# Shaping a minibinder against the HigB toxin

The target was a bacterial HigB family protein, the toxin of a type II toxin-antitoxin system. Its binding site lay mainly across β-strands, where hydrophobic and aromatic side chains sat among histidines and positively charged residues, with helices and loops completing the surface.

Target sequence: MLYYLPMHILSKKALETFWLKHSVAKSPLEVWYRLVSTSRFDTFTDVKKTFNSADYFCPYTIFDVGGNNFRVITIIHYNRQKLYIREVFTHAEYNRWNKTHRRNKL

Starting minibinder, 78 residues: QEFTEQPAFYLDAPWEHHGPEELWKVHPEYAGMSLEELIAYFKKNPKDYKKFEEKLSKYEDEQLRKEQAEERGEKPNQ

Here is the predicted structure of the unmutated complex.
């Protein structure tokens, strides 16, 4: 097993589906995808060094993309360098999602 | 309880991403088991979880190779 692999994003299809509906998101999401998929992050602290606006809300790591216009909601398994995209949202969609999830969490 | 939360984080994401039918194709020995049943089983059988995770990771790596080949214009199922 190779212990020094870049982060594997599962999957680019989620980004493609989103930017077919929101074409202005394509360029910033492609930049995000390229940067993440060519990097290795061993902890959330490492993520914040590259993405200083990234937020952690267990079990989610949340990326701000395109100048706060888009959010990528992920779950990251650092031991195997796997990143699972759970949702891709506009800012308004994220606010709605976040409100629902905060109400159900203590 | 803490081991329970670790397996939940490791299983929930691939379960949601792939879906049960795809996971059962990768791991036919667990076909028909729900997410809760798998979590309970792996709590009792950590060596089997290690094998499950390794096989799933290899499957996911194959999907990445196919995705990259499609981006280069290659046929993924040749």
């Amino acid at each position: 097993m190779l212990y020094y692999l870049p982060m594997h994003i599962l999957s680019k299809k989620a980004l493609e589906t989103f930017w077919l509906k929101h074409s202005v998101a394509k360029s910033p999401l492609e930049v995000w995808y390229r940067l993440v998929s060519t990097s290795r992050f061993d902890t959330f602290t490492d993520v914040k060094k590259t993405f200083n606006s990234a937020d952690y809300f267990c079990p989610y790591t949340i990326f701000d993309v395109g100048g706060n216009n888009f959010r990528v909601i992920t779950i990251i398994h650092y031991n195997r360098q796997k990143l699972y995209i759970r949702e891709v949202f506009t800012h308004a969609e994220y606010n709605r999602w976040n409100k629902t999830h905060r109400r159900n969490k203590l | 309880q803490e081991f329970t939360e670790q397996p939940a984080f490791y299983l929930d994401a691939p379960w949601e991403h792939h879906g049960p039918e795809e996971l059962w194709k990768v791991h036919p020995e667990y076909a028909g088991m729900s997410l809760e049943e798998l979590i309970a089983y792996f709590k009792k059988n950590p060596k089997d979880y290690k094998k499950f995770e390794e096989k799933l990771s290899k499957y996911e790596d194959e999907q990445l190779r196919k995705e990259q080949a499609e981006e280069r214009g290659e046929k993924p199922n040749q």

All structures and effects on binding described here came from computation, and none was checked by experiment.

The binder met the target with its first and fourth helices. Helix 1 lay against target Leu10, Pro59, Ile75, His77, Tyr84 and Arg86. Helix 4 shared Leu10 and Tyr84, touched target His8, and offered acidic side chains to target Lys12, Arg80 and Lys82. Each mutant was made from, and compared with, the working design, meaning the best design up to that point.

## Along target His77, Arg80 and Lys82

The first mutant combined Tyr10→Ser in helix 1 with Asp61→Tyr in helix 4, and it was predicted to bind worse. Binder Tyr10 had rested against target His77, and serine kept that contact while adding a backbone hydrogen bond. Binder Asp61 had formed a salt bridge with target Lys82, whereas tyrosine only grazed Leu5, His8 and Lys82. Although binder Glu60 gained packing against Lys82, losing the charge pair, the ring at position 10, or both probably cost more.

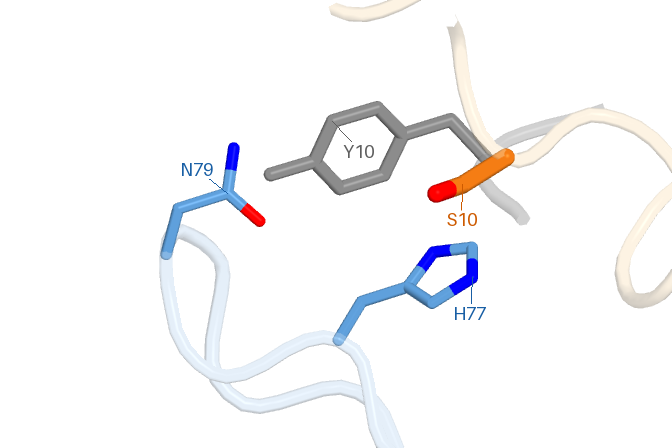
Tyr10→Ser beside target His77 and Asn79, with the old side chain in gray, the new one in orange and target residues in blue. Dashes in these pictures mark polar contacts in a single prediction; the text follows the consensus of the predictions, so the two can differ.

Together, Ala13→Leu and Glu53→Ile were predicted to be severely damaging. Binder Ala13 in helix 1 had nestled against target Ile75 and Tyr84, while Glu53 in helix 4 had lain along target Arg80 and paired with its charge. The mutant could not be placed reliably on the target, so crowding at position 13 and loss of the salt bridge were only possible explanations.

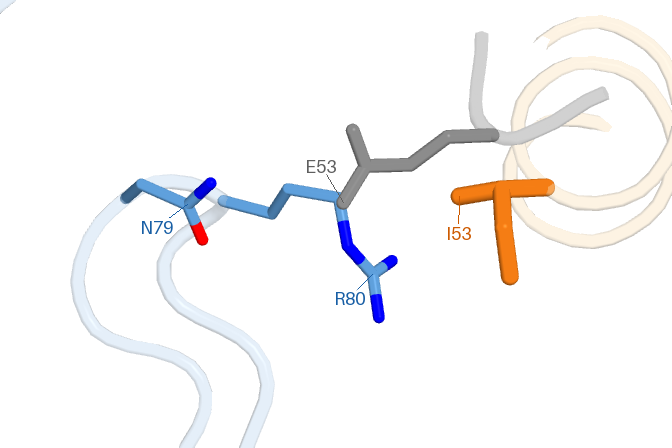
Glu53→Ile with target Asn79 and Arg80.

With Ser57→Asp in helix 4, predicted affinity increased greatly. Serine had scarcely reached target Arg80 and Lys82, but aspartate formed a salt bridge with Arg80. That arginine also gained binder Glu60 as a charge partner and gave up its bridge to Glu53. A carboxylate at position 57 apparently complemented this basic patch much better than a neutral hydroxyl, and Asp57 entered the working design.

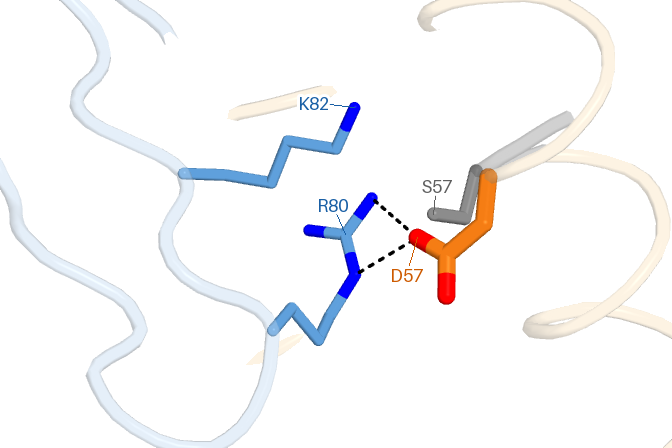
Ser57→Asp near target Arg80 and Lys82.

## Helix 1 over target Leu10, Tyr84 and Arg86

His18→Tyr was predicted to destabilize the complex strongly. Both the old and the new side chain made only glancing contact with target Leu10, so the contacts did not explain an effect this large. The binder kept its histidine.

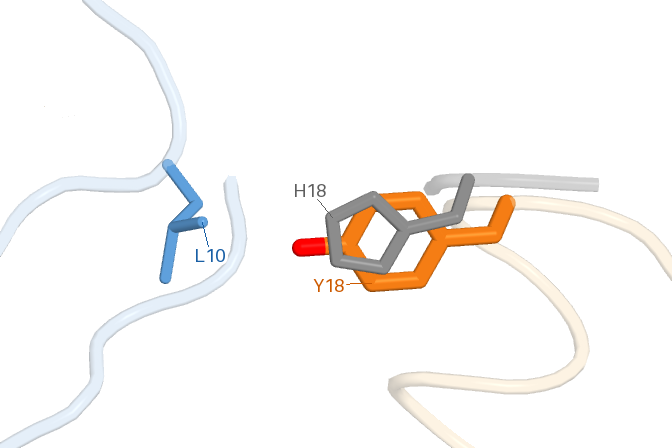
His18→Tyr beside target Leu10.

The helix 1 replacements Pro7→Ser, Pro14→Ala and Glu16→His were jointly predicted to be advantageous. Binder position 7 had no lasting target contact in either form. Ala14 sat against target Tyr84 as proline had, and His16 took over the glutamate's packing against target Arg86. Elsewhere, binder Phe9 reached target Cys58, and Glu53 gained a hydrogen bond to target His77 and recovered its bridge to Arg80, while Glu60 lost its own to that arginine.

Proline restricts the backbone and cannot donate a helical hydrogen bond, so removing the prolines may have let helix 1 settle more favorably. No replacement could be credited individually, and all three were carried forward.

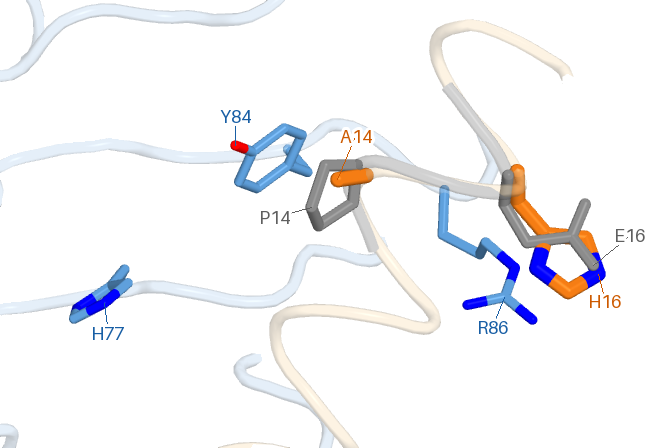
Pro14→Ala and Glu16→His with target His77, Tyr84 and Arg86.

## Helix 4 and the target's basic side chains

Glu60→Met produced a large decrease in predicted affinity. The binder's glutamate had packed against target Leu10 and Tyr84, formed a salt bridge with Lys82 and hydrogen-bonded to Tyr84. Methionine touched the same residues but supplied neither polar interaction. Because packing survived, this single replacement suggested that much of the position's value lay in its carboxylate.

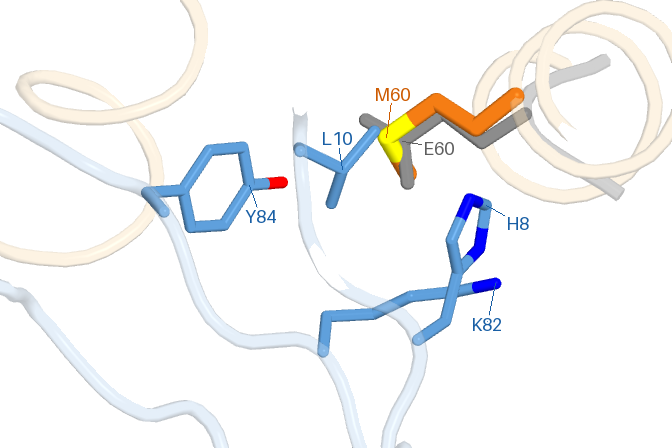
Glu60→Met among target His8, Leu10, Lys82 and Tyr84.

One turn farther along helix 4, Leu64→Asp was predicted to be damaging. Leucine and aspartate both lay against target His8. A short, charged side chain probably covered the histidine ring less well and cost more to remove from water, so an acid did not suit every position on this helix.

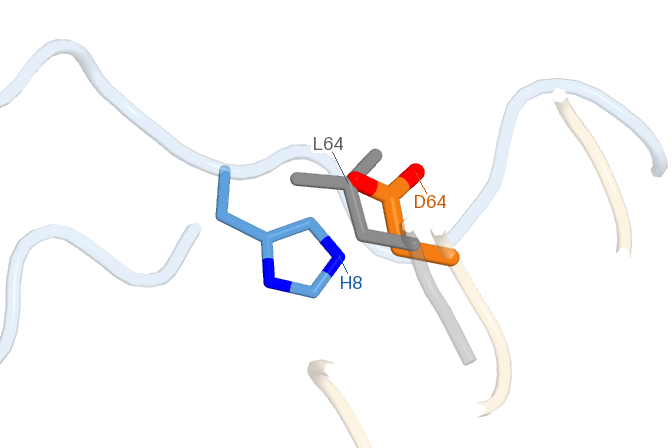
Leu64→Asp next to target His8.

A mutant carrying Asp12→Glu, His16→Glu and Glu53→Asp was predicted to bind worse. In helix 1, position 12 kept its salt bridge to target Arg86, but Glu16 merely brushed the arginine that histidine had leaned on. In helix 4, Asp53 preserved the bridge to target Arg80 yet lost both the packing against it and the hydrogen bond to target His77, plausibly through shorter reach. A new backbone hydrogen bond between binder Asp57 and target Lys82 did not compensate.

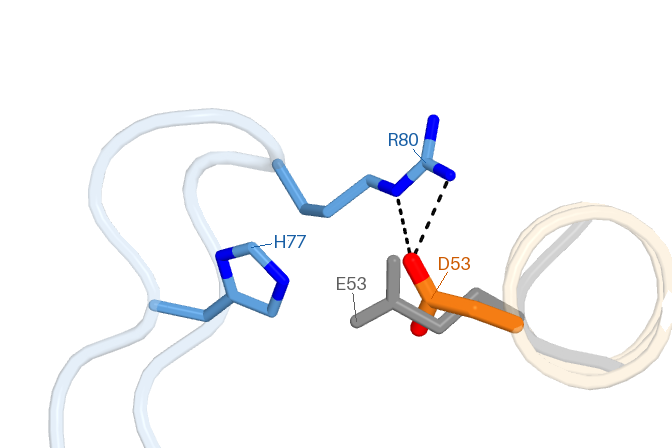
Glu53→Asp with target His77 and Arg80.

Pairing Glu53→Gln with Glu60→Ile was predicted to destabilize the complex greatly. Glutamine still lay along target Arg80, without the salt bridge or the hydrogen bond to His77. Isoleucine retained only target Leu10, giving up Lys82 and Tyr84. A bridge that binder Asp57 had been making to Lys82 also disappeared. The result was consistent with a need for negative charge opposite the basic patch, although the two replacements were not separated.

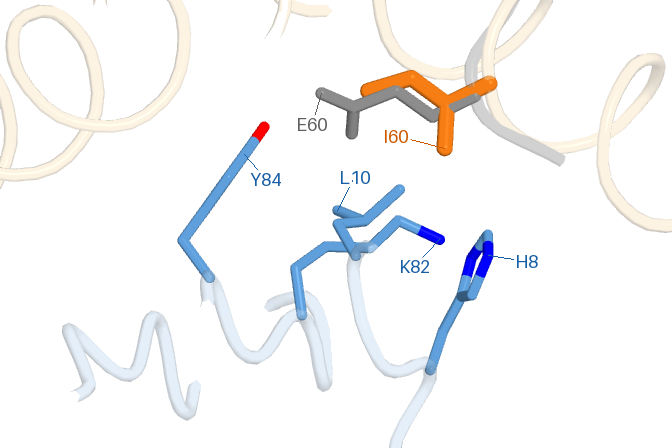
Glu60→Ile amid target His8, Leu10, Lys82 and Tyr84.

Predicted affinity decreased with Phe9→Leu and Asp12→Glu in helix 1. The binder's phenylalanine had spanned Cys58 and Pro59 in a target loop, whereas leucine reached only Pro59. Glu12 maintained the bridge to target Arg86, and binder Glu60 gained one to Arg80. Reduced coverage of the loop was a plausible cause, but Glu12 had now appeared in two poorer mutants and might also have contributed.

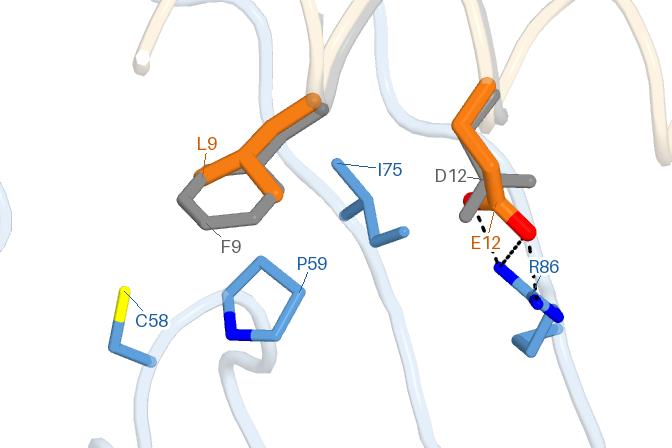
Phe9→Leu and Asp12→Glu with target Cys58, Pro59, Ile75 and Arg86.

The combination of His16→Trp, Glu60→Tyr and Asp61→Val was predicted to bind far worse. It removed the acids at positions 60 and 61 that had paired with target Lys82, and it enlarged the side chain beside target Arg86. No dependable bound arrangement emerged, so new contacts could not be read. Lost charge pairing would have fitted the earlier Glu60 mutants, though added bulk may also have mattered.

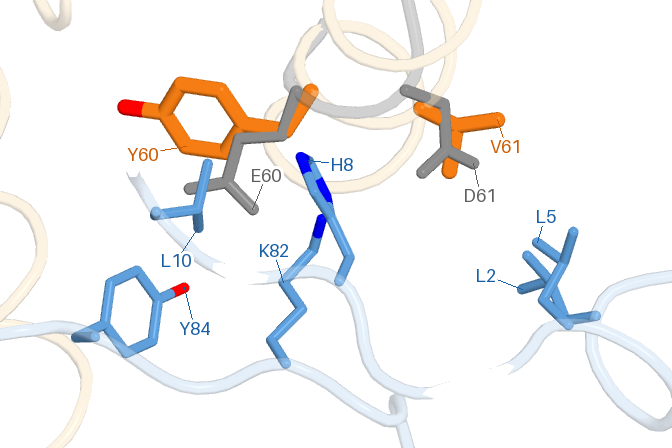
Glu60→Tyr and Asp61→Val near target His8, Leu10, Lys82 and Tyr84.

Ala69→Arg in helix 4 was predicted to be tolerated, with essentially no change in binding. Neither side chain engaged the target consistently. Binder Glu71 no longer sat close to the like charge of target Glu16, but this brought no evident benefit, and the working design kept Ala69.

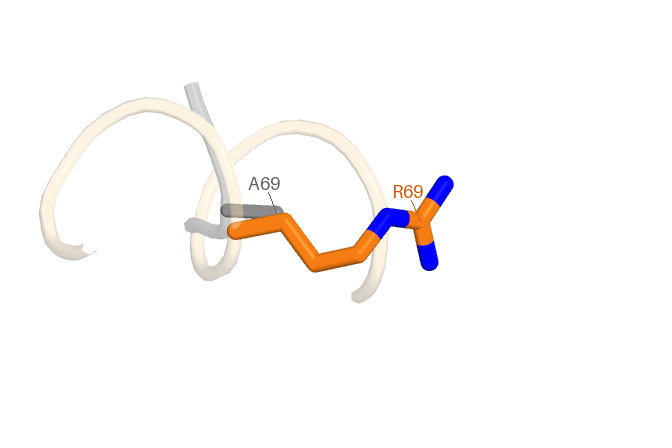
Ala69→Arg, with no target residue near enough to be drawn.

## Around target Ile75 and Tyr84

Ala13→Asp with His16→Lys was predicted to be highly damaging. Aspartate kept alanine's contacts with target Ile75 and Tyr84, added packing and a hydrogen bond to His77, and formed a salt bridge with Arg86. However, binder Asp12 lost its own bridge to that arginine, and Lys16 placed a positive charge beside it. Binder Tyr10 gained contact with Ile75, while Phe9 left target Cys58 and Pro59. Repulsion and disturbed packing along helix 1 probably outweighed the local gains.

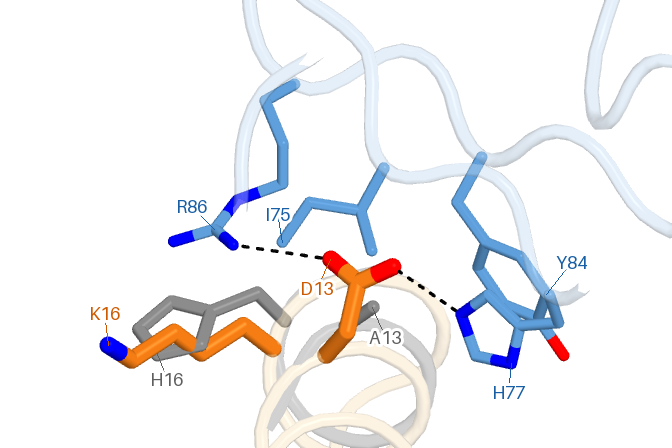
Ala13→Asp and His16→Lys with target Ile75, His77, Tyr84 and Arg86.

On its own, Ala13→Phe sharply decreased predicted affinity. Alanine had fitted against target Ile75 and Tyr84, but with phenylalanine the binder had no reliable position on the target. This mutant isolated position 13 and suggested that the space there held little more than a methyl group, a reading that also fitted the leucine and aspartate mutants.

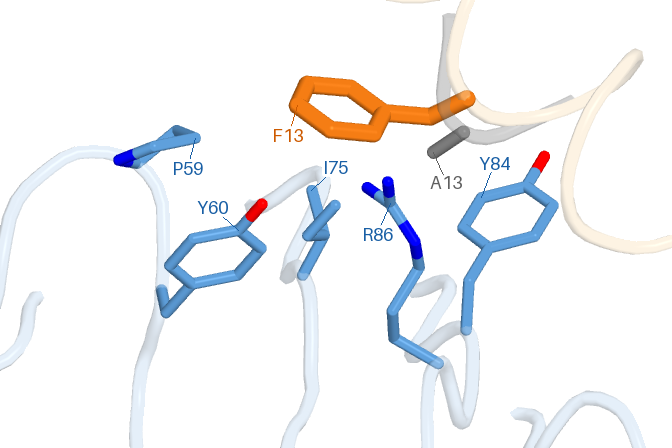
Ala13→Phe among target Pro59, Tyr60, Ile75, Tyr84 and Arg86.

His27→Phe in a binder loop and Leu56→Lys in helix 4 were together predicted to stabilize the complex. Position 27 made no persistent target contact before or after. Leu56 had made none either, but lysine formed a hydrogen bond to target Tyr84. Meanwhile, binder Asp57 exchanged its bridge to target Lys82 for packing, and Glu53 lost its hydrogen bond to target His77. Lysine's long reach and polar tip may have supplied the gain, although an effect of Phe27 within the binder could not be excluded. Both joined the working design.

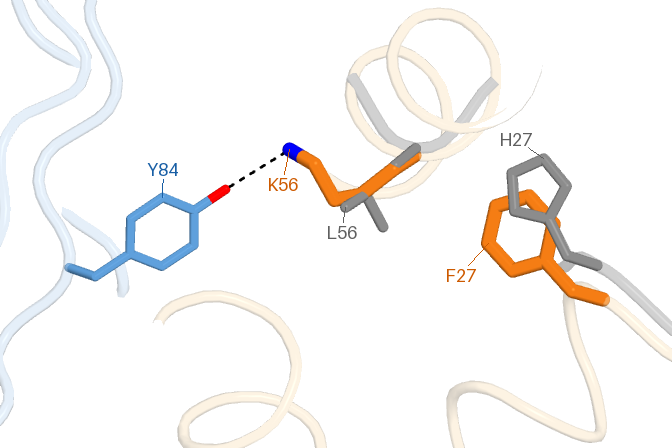
Leu56→Lys and His27→Phe, shown with target Tyr84.

The mutant with Tyr10→Met and Ala13→Leu was predicted to bind much worse. Binder Tyr10 had by then been touching target Ile75 and His77, and methionine kept only His77. Leu13 still met target Ile75 and Tyr84, but its neighbors lost contacts: binder Phe9 with target Cys58, Ala14 with Tyr84, and His16 with Arg86. Binder Asp57 gained packing against Arg80 and a bridge to Lys82 without offsetting this. The larger leucine may have wedged helix 1 away, with the loss of the tyrosine ring possibly adding to the cost.

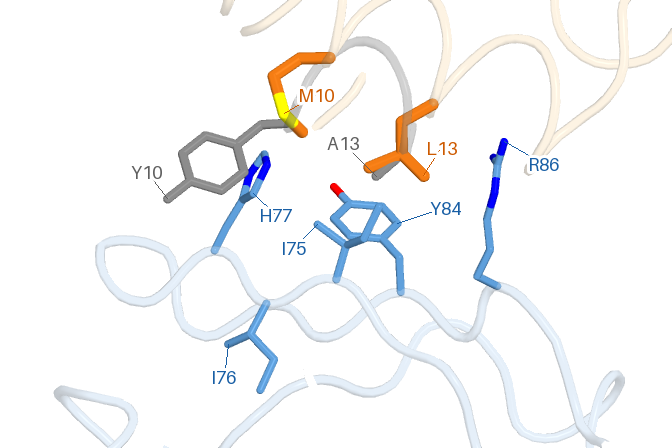
Ala13→Leu and Tyr10→Met with target Ile75, Ile76, His77, Tyr84 and Arg86.

## The interface as a whole

The best design overall carried Pro7→Ser, Pro14→Ala, Glu16→His, His27→Phe, Leu56→Lys and Ser57→Asp. It was predicted to bind far better than the starting design, and its interface was modeled with confidence.

Final sequence: QEFTEQSAFYLDAAWHHHGPEELWKVFPEYAGMSLEELIAYFKKNPKDYKKFEEKKDKYEDEQLRKEQAEERGEKPNQ

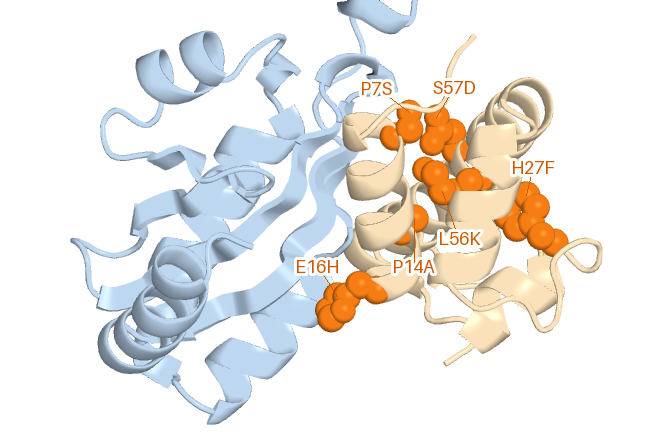
The whole final complex, with the target in pale blue, the binder in pale orange and side chains that differ from the start as orange spheres.

On helix 4, the predictions favored acids facing target Arg80 and Lys82. The clearest evidence was for binder Asp57 and for Glu60, which combined charge pairing with packing and a hydrogen bond to target Tyr84. Glu53, Asp61 and the hydrogen-bonding Lys56 were supported only by combined replacements. Against target His8, nonpolar Leu64 was preferred to aspartate.

On helix 1, the predictions favored a small Ala13 against target Ile75 and Tyr84, and histidine over tyrosine at position 18. Less directly, they supported aromatic Phe9 and Tyr10 over the target's Cys58–Pro59 loop and His77, Asp12 and His16 beside target Arg86, and removal of the prolines. The changes they argued against were adding bulk at position 13, placing positive charge next to target Arg86, and trading the carboxylate of Glu60 for packing alone.